The target is nucleoid-associated protein H7X95_02860 from Myxococcia, and the sequence used here may be one domain of it. The site combines a glycine-rich loop, the strand that follows it, a nearby aspartate and helical surfaces bearing hydrophobic side chains. The binder is a 124-residue nanobody, numbered sequentially along the chain rather than by an antibody scheme.

Target sequence: MEDPGDSRSLRDLVQTAQRIQSEVARIKDELSSKTAEGESGGGLVRCVVSGTGEVLEVCIDPTFPTFGPLENTANRKMLEDLIVGAVNVALARAQELAKQEISQVTGGLPMPPGMFGA

Starting binder: QVKLEESGGGLVQAGGSLRLSCAASERLSSNVAVAWFRQAPGAEREFVAVISWSDGSTYYADSVKGRFTISRDNAKVTVYLQMNNLKREDTAVYFCAVFEHRYSRGTYESKVYWGQGTQVTVSS

Folding the sequences together gives this model.
């Protein structure tokens, strides 16, 4: 146990923890206005998500019909796979963005699992 | 502007193999897909295979799945189509195409650049 007469050292630790928690809460609120993107098929499908992982936009390239009509099962499955791929890339990048922003505030200390919830 | 040059076509007996090449005149951005299409006499141009330049993922038309393989060589800026177990139905002019995509502030532009084509003829 630290020196019981050194209340300034304990007070400084508590103030640092409170500052970090406040900054993390602020960053979580701000992440909703930031975006991350994912592409698949060399850009045939693009997805935009928020920093909190909300899917905001899925764009299918207007040249996609060049591959044939969606009544063809293979073409439809290709488009579906491309959408899944773009979304997953975008979500992974949003997760990286969130980790980088929080790491800057915590001084590189890792976030406990589930701090952003689910 | 990207220019594409196909090569490797020719006459082959059914069951044989050919390897097509598509060389690009300049380096490709990561936001491109490169595809092979084919057009038989009297038919519409149809999709064969596509590869994403950035991650190498591939997709195939059902008619060629398991027989054709699309691949790339980044250093040579070249895409290949390995065609095995060729059938008479594979006879066509094969075209290389680059799908280039740009997105900026809600404006979306895309272009398709086509090669001149290379003839593949499969005899019985």
């Amino acid at each position: 146990m630290e020196d019981p007469g050194d209340s300034r050292s304990l007070r400084d630790l508590v103030q640092t923890a409170q500052r970090i928690q406040s900054e993390v809460a602020r960053i979580k609120d701000e992440l909703s206005s930031k975006t991350a993107e994912g592409e698949s098929g060399g850009g045939l499908v693009r997805c935009v998500v928020s920093g909190t992982g909300e899917v905001l936009e899925v764009c299918i390239d207007p040249t996609f019909p060049t591959f044939g009509p969606l009544e063809n099962t293979a073409n439809r499955k290709m488009l579906e796979d491309l959408i899944v791929g773009a979304v997953n890339v975008a979500l992974a990048r949003a997760q990286e963005l969130a980790k980088q922003e929080i790491s800057q505030v915590t001084g590189g200390l890792p976030m406990p699992p589930g701090m952003f919830g689910a | 502007q990207v220019k594409l040059e196909e090569s490797g076509g020719g006459l082959v007996q059914a069951g044989g193999s050919l390897r097509l090449s598509c060389a690009a005149s300049e380096r490709l951005s990561s936001n491109v897909a490169v595809a092979w299409f084919r057009q038989a006499p009297g038919a519409e141009r149809e999709f064969v295979a596509v590869i994403s330049w950035s991650d190498g993922s591939t997709y195939y038309a059902d008619s060629v799945k398991g027989r054709f393989t699309i691949s790339r060589d980044n250093a040579k800026v070249t895409v290949y189509l390995q065609m095995n177990n060729l059938k008479r139905e594979d006879t066509a002019v094969y075209f290389c195409a680059v799908f280039e995509h740009r997105y900026s502030r809600g404006t979306y532009e895309s272009k398709v650049y086509w090669g001149q084509g290379t003839q593949v003829t499969v005899s019985s």

All structures and binding effects described here are inferred by computation, not observed in experiments.

At the start, binder V32, S52, H101 and Y108 hydrogen-bond to the backbone of the target's glycine loop, G41 to G43. Binder H101, Y108 and S110, all in CDR3, hydrogen-bond to target D61, while binder F37, F47, V50 and F99 gather around target F67. Each variant is built on and compared with the baseline, the best design up to that point.

Against the target, the S110P variant is predicted to perform far worse than the baseline. Binder S110, in CDR3, hydrogen-bonds to target D61. Proline has no donor to offer the carboxylate and also restricts the backbone, either of which could matter. The variant finds no reliable placement, so its contacts are unknown.

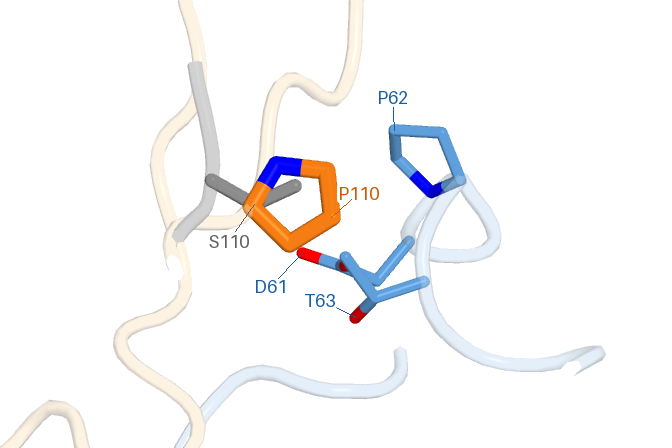
S110P overlaid on the baseline pose near target D61, P62 and T63, with the old side chain in gray, the new one in orange and target residues in blue. Dashes in these pictures mark polar contacts in a single prediction; only those that persist from model to model count as bonds in the text.

With S52R and S110P installed, the nanobody is expected to prove a far inferior binder. Binder S52, in CDR2, rests on target G41 and hydrogen-bonds to the backbone of G42, where arginine may be too long to fit. No dependable complex emerges, but S110P does that by itself, so little is learned about the arginine.

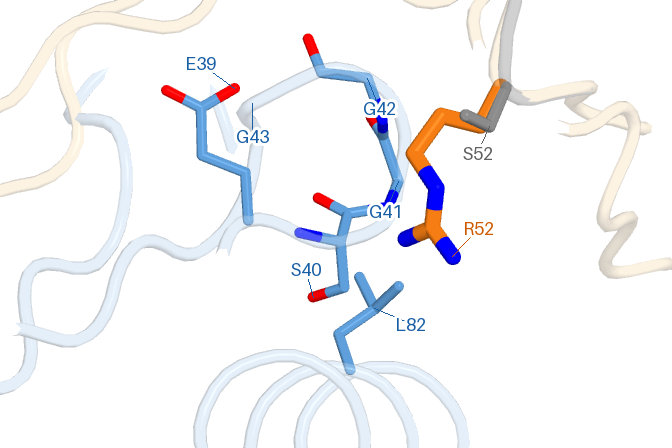
S52R overlaid on the baseline pose beside target E39, the S40 to G43 stretch and L82.

Predicted binding verdict, H101R in the binder: greatly worsened. The CDR3 histidine lies against target G43, L44 and D61, hydrogen-bonding to D61 and the G42 backbone. Arginine might seem a natural partner for aspartate, yet the binding mode becomes uncertain. Its longer chain probably cannot reproduce the geometry of the compact ring.

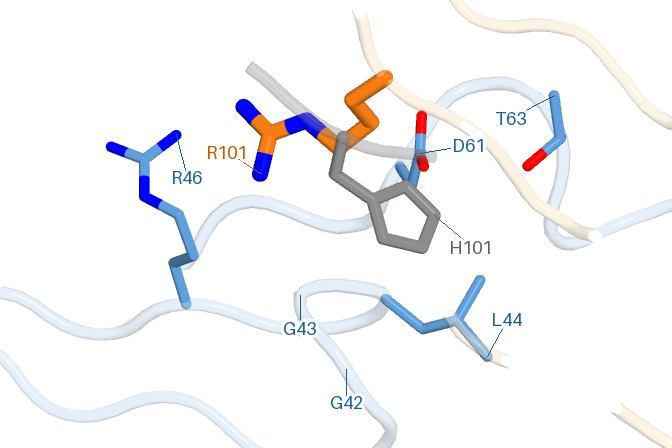
H101R with target G42, G43, L44, R46, D61 and T63.

Consider N31Y, which is predicted to worsen binding sharply. Binder N31, in CDR1, only grazes target E39 and G42, and the tyrosine variant has no trustworthy pose. Such light contacts do not explain so large a loss, though the ring may crowd the site or disturb CDR1.

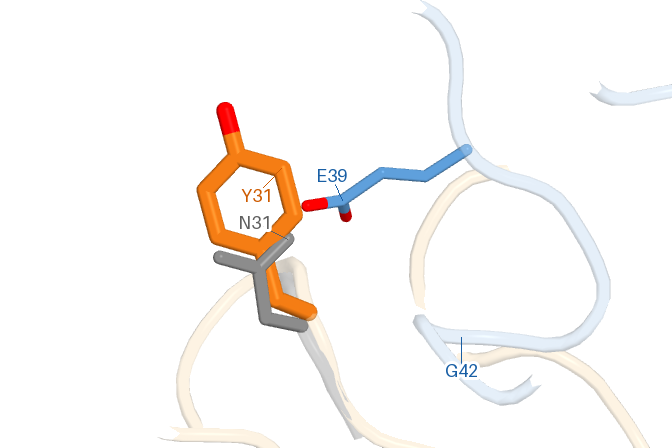
N31Y overlaid on the baseline pose near target E39 and G42.

When A33D and H101A are applied, modelled binding weakens greatly. Binder A33, in CDR1, sits against target L44, so aspartate would put a charge beside a hydrophobic side chain. Alanine at 101 gives up the histidine's bonds to target G42 and D61. The complex is left unresolved, and either change could be responsible.

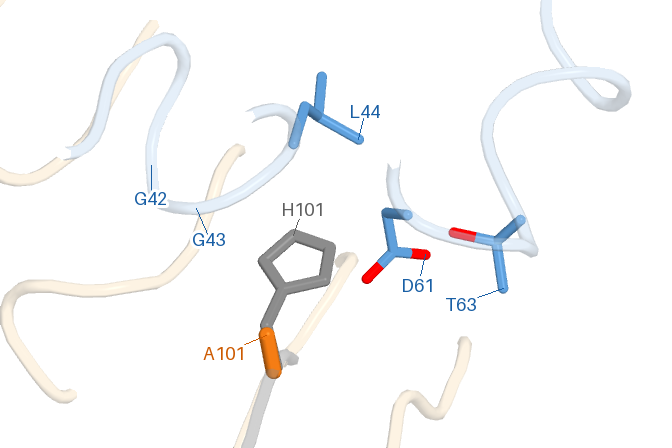
H101A overlaid on the baseline pose with target G42 to L44, D61 and T63.

The Y108L variant is predicted to perform far worse against the target than the baseline. Binder Y108, in CDR3, lies on target D61 and P62 and hydrogen-bonds to D61 and the G43 backbone. Leucine keeps hydrophobic bulk but has no polar tip, and the variant does not dock convincingly. This suggests that hydrogen bonding is part of the position's job.

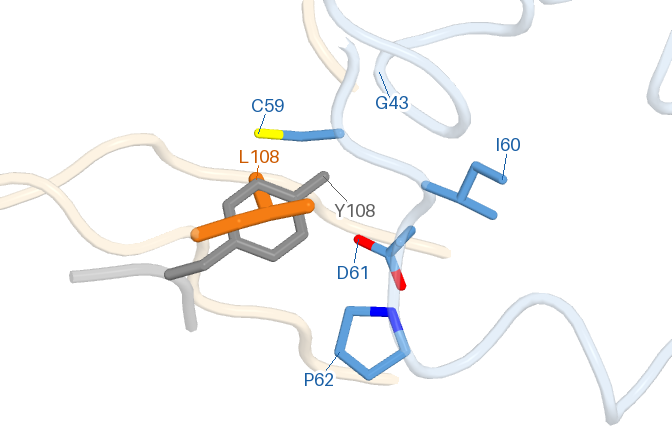
Y108L overlaid on the baseline pose near target G43 and C59 to P62.

With A33I installed, the nanobody should prove a far inferior binder. Isoleucine looks chemically suited to target L44, which the alanine touches, but no credible pose results. The likely limit is space, since a branched side chain needs much more room than a methyl group.

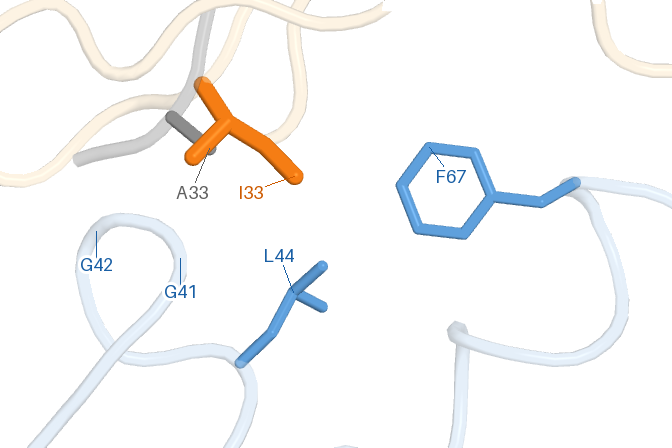
A33I with target G41, G42, L44 and F67.

Predicted binding verdict, V50I in the binder: improved. In CDR2, the valine leans on target F67, whereas the isoleucine makes only light contact with G41, L44 and F67. Binder Y59 gains a hydrogen bond to target D81, while binder V32 and S52 lose their bonds to G42 and S52 leaves G41. These mixed shifts do not clearly explain the gain. V50I is carried into the baseline.

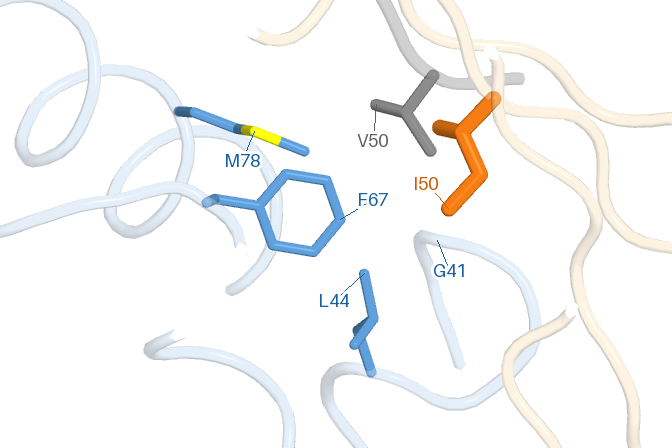
V50I with target G41, L44, F67 and M78.

Consider A33L with Y59I, a pair predicted to worsen binding sharply. Binder A33 now just brushes target G41 and G42, and leucine may overfill that spot. Binder Y59, in CDR2, covers target M78 and D81 and hydrogen-bonds to D81, a bond that isoleucine cannot make. No reliable arrangement is found, and the changes cannot be judged separately.

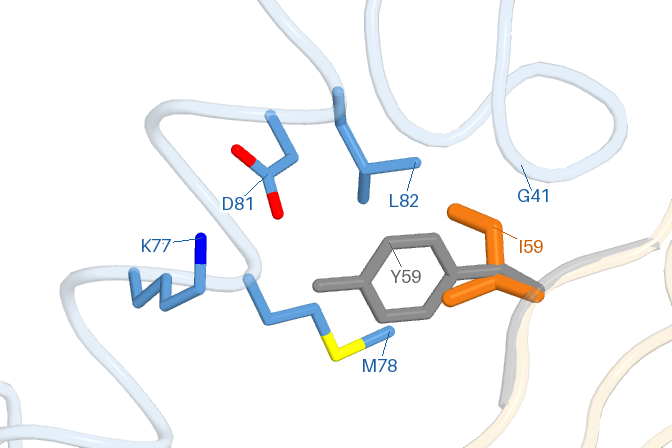
Y59I overlaid on the baseline pose with target G41, K77, M78, D81 and L82.

When Y108R is applied, binding is expected to weaken greatly. In this baseline the tyrosine rests against target C59, D61 and P62. Arginine instead forms salt bridges with target E39 and D61 and hydrogen-bonds to the G43 backbone, but it also approaches the positive charge of target R46. Binder I50 gains contact with target M78, while binder H101 loses target L44 and binder Y103 loses target R46. Repulsion and lost packing may outweigh the salt bridges here.

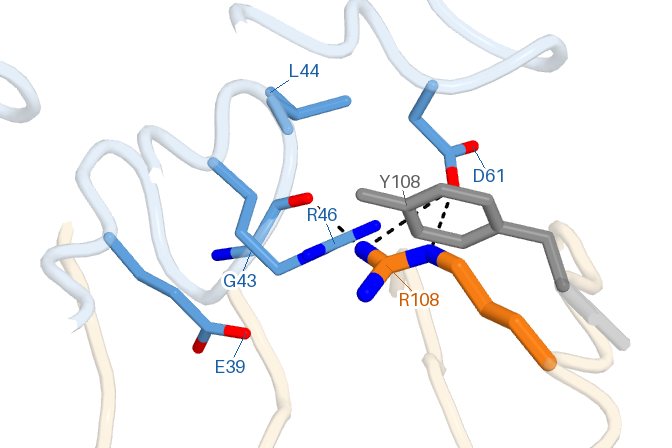
Y108R with target E39, G43, L44, R46 and D61, the earlier binder overlaid on the new pose.

Against the target, the V32I variant is computed to perform far worse than the baseline. Binder V32, in CDR1, has only a marginal contact with target G42, yet one extra carbon leaves the binder without a well-defined position. The contacts offer no explanation.

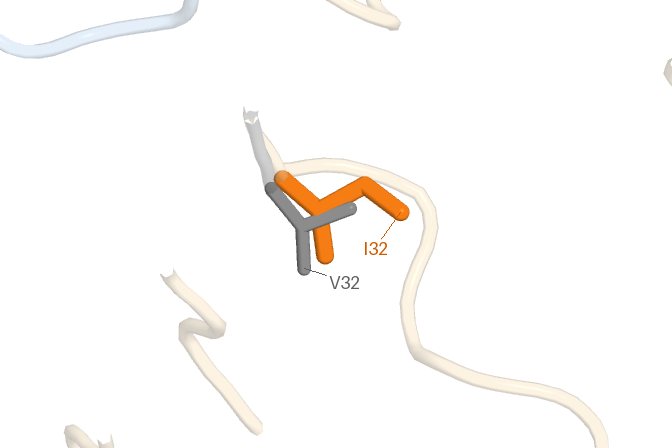
V32I overlaid on the baseline pose, with no target residue close enough to draw.

With S52Y and Y59W installed, the nanobody is expected to be a far inferior binder. Tyrosine replaces a small serine at the edge of target G42. Tryptophan enlarges the ring lying on target M78 and D81 and removes the hydroxyl available to D81. No convincing complex forms, and crowding at either position is plausible.

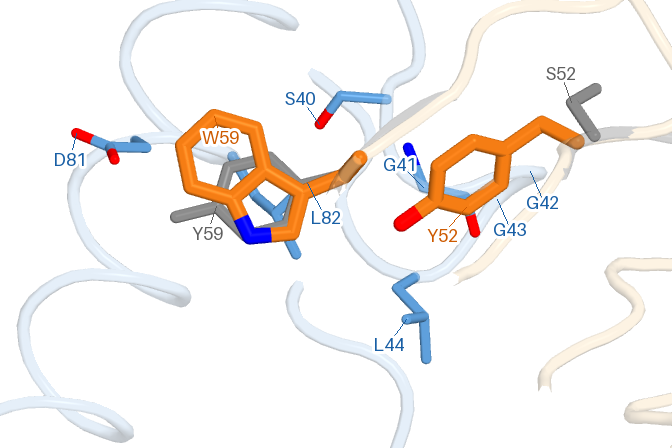
S52Y and Y59W overlaid on the baseline pose with target S40 to L44, D81 and L82.

Predicted binding verdict, I50M in the binder: improved. Where isoleucine only skims target G41, L44 and F67, methionine settles against F67, perhaps because its unbranched, flexible chain adapts to the ring. Binder S52 regains target G41, Y59 reaches target L82, and Y108 recovers its bond to the target G43 backbone. In exchange, binder Y59 loses its bond to target D81, and binder Y103 and Y108 come away from target R46 and D61, respectively. M50 enters the baseline.

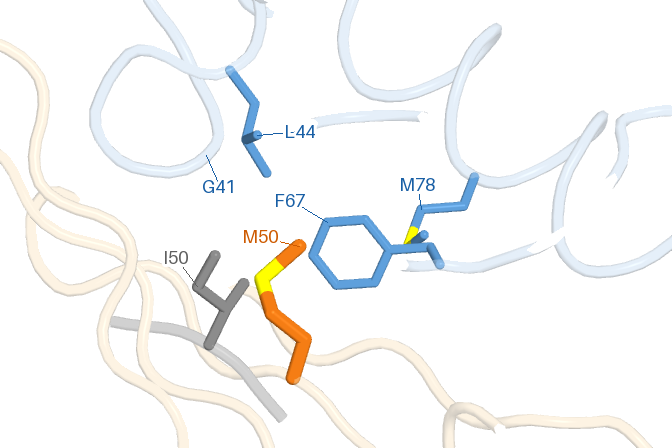
I50M with target G41, L44, F67 and M78.

Consider A35Y with Y108R, a pair predicted to improve binding. Binder A35, in CDR1, hardly reaches target F67, whereas tyrosine contacts G41, L44, F67 and M78 and hydrogen-bonds to the G41 backbone. Its ring suits that hydrophobic surface, and its hydroxyl suits the exposed glycine backbone. Binder R108 keeps the tyrosine's bond to target G43 and adds a salt bridge with D61, though it sits near target R46.

The pose shifts as well. Binder A33 meets target G41, binder F37 moves from target T66 to M78, and binder E44 reaches target P69, while binder F47 and M50 leave target F67. It is tempting to credit Y35, since Y108R alone fared badly, but that was on a different baseline and A35Y is not tested alone. Both changes are carried forward.

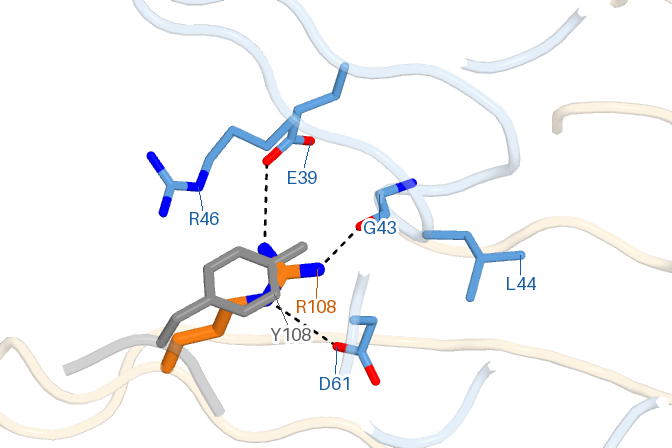
Y108R with target E39, G43, L44, R46 and D61.

When V112M is applied, modelled binding weakens. Binder V112, in CDR3, touches target T63 and F67, and methionine keeps only F67. Binder Y35 also loses target L44, F37 loses target M78, and R45 loses its hydrogen bond to the target F67 backbone. The longer chain may nudge its neighbours out of place.

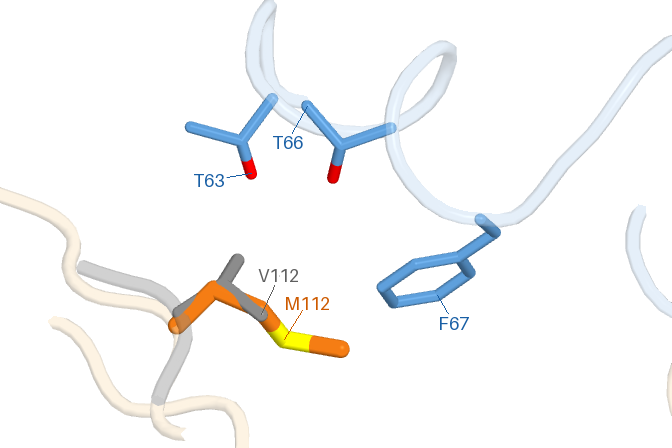
V112M with target T63, T66 and F67.

Against the target, the V32I variant is predicted to perform on par with the current baseline. Valine and isoleucine alike only graze target G42. The same change was very costly earlier, so its effect appears to depend on the rest of the binder or its pose. The baseline keeps V32.

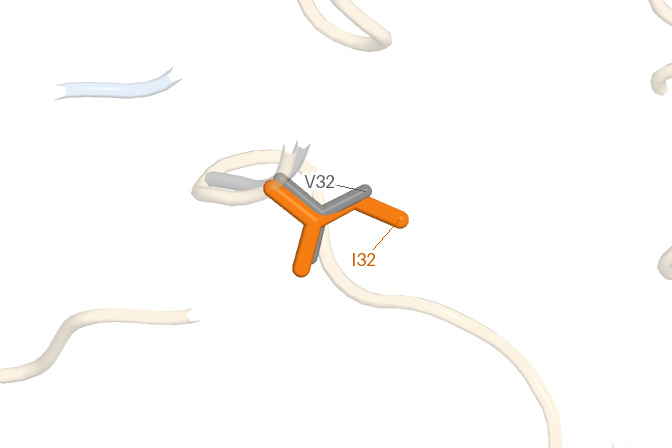
V32I, with no target residue near enough to be shown.

With A33N installed, the nanobody should prove a far inferior binder. Binder A33 now sits against target G41, and with asparagine the pose is no longer dependable. Polar and hydrophobic replacements have both fared badly here, which points to size as the constraint.

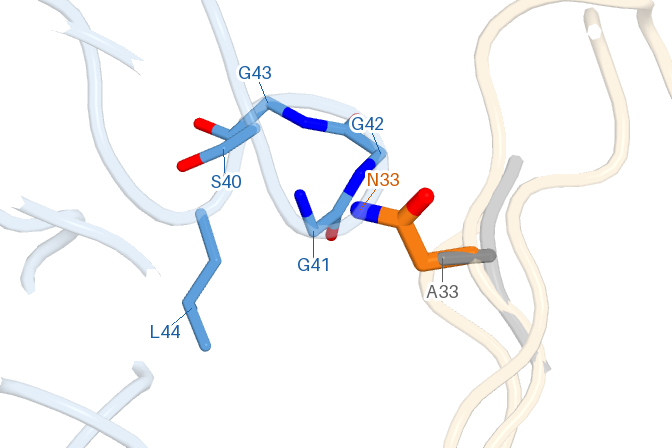
A33N overlaid on the baseline pose beside target S40 to L44.

Predicted binding verdict, S52T and F99A in the binder: worsened. Binder S52 lightly touches target G42, and threonine holds no consistent contact. Binder F99, in CDR3, spans target G42, G43, L44, D61 and F67, of which alanine retains only L44. Binder M50 gains target L82 and H101 gains target G43, but binder R45 loses its bond to the target F67 backbone. Removing the ring is the likelier cause, although neither change is isolated.

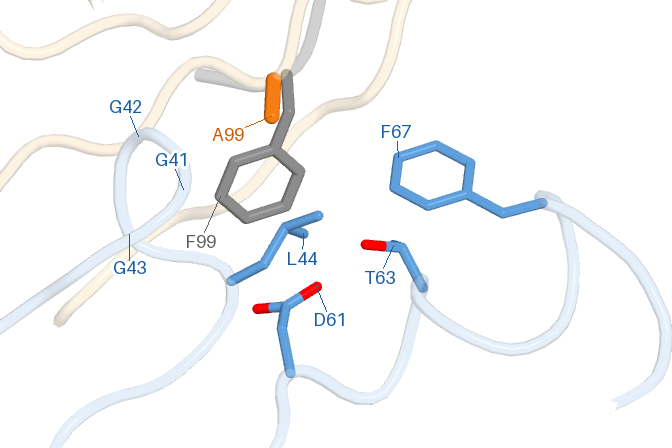
F99A with target G41 to L44, D61, T63 and F67.

The best design overall carries A35Y, V50M and Y108R. It is predicted to bind far better than the starting nanobody, with moderate confidence in the modelled interface.

Final binder: QVKLEESGGGLVQAGGSLRLSCAASERLSSNVAVYWFRQAPGAEREFVAMISWSDGSTYYADSVKGRFTISRDNAKVTVYLQMNNLKREDTAVYFCAVFEHRYSRGTRESKVYWGQGTQVTVSS

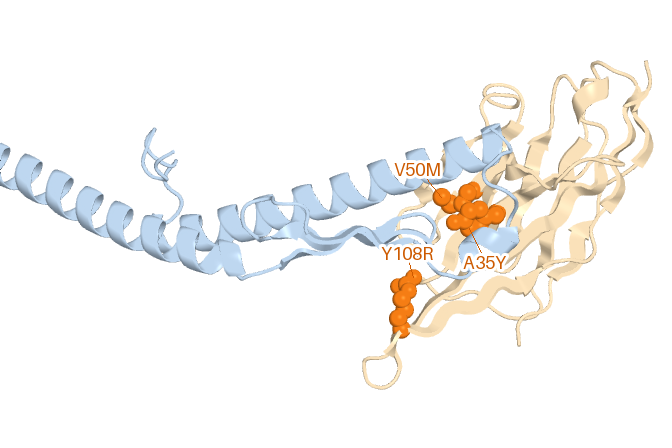
The whole final complex, with the target in pale blue, the binder in pale orange and side chains that differ from the start as orange spheres.

The predictions favor a binder that covers the target's hydrophobic L44, F67 and M78 with aromatic side chains. Binder Y35 and F99 do much of this, supported by framework F37, F47 and W114. Compact V112 fits against target T63 and F67, and Y59 covers target D81 and L82. At binder position 50, flexible methionine is preferred to valine or isoleucine, and it ends up against target G41. Binder framework residues 45 to 47 add hydrogen bonds to target T66, F67, N72 and N75.

Around the target's glycine loop and acidic residues, the predictions favor well-placed hydrogen bonding: binder Y35 to G41, H101 to E39 and G42, and S110 to D61. Binder position 108 appears to need a polar tip that reaches target G43, with arginine favored only in the variant that also has Y35 and M50. The predictions argue for keeping alanine at binder position 33, and against tyrosine at 31, arginine at 101, leucine at 108, proline at 110 and methionine at 112. They also lean toward retaining binder S52, Y59 and F99, though those are changed only in pairs.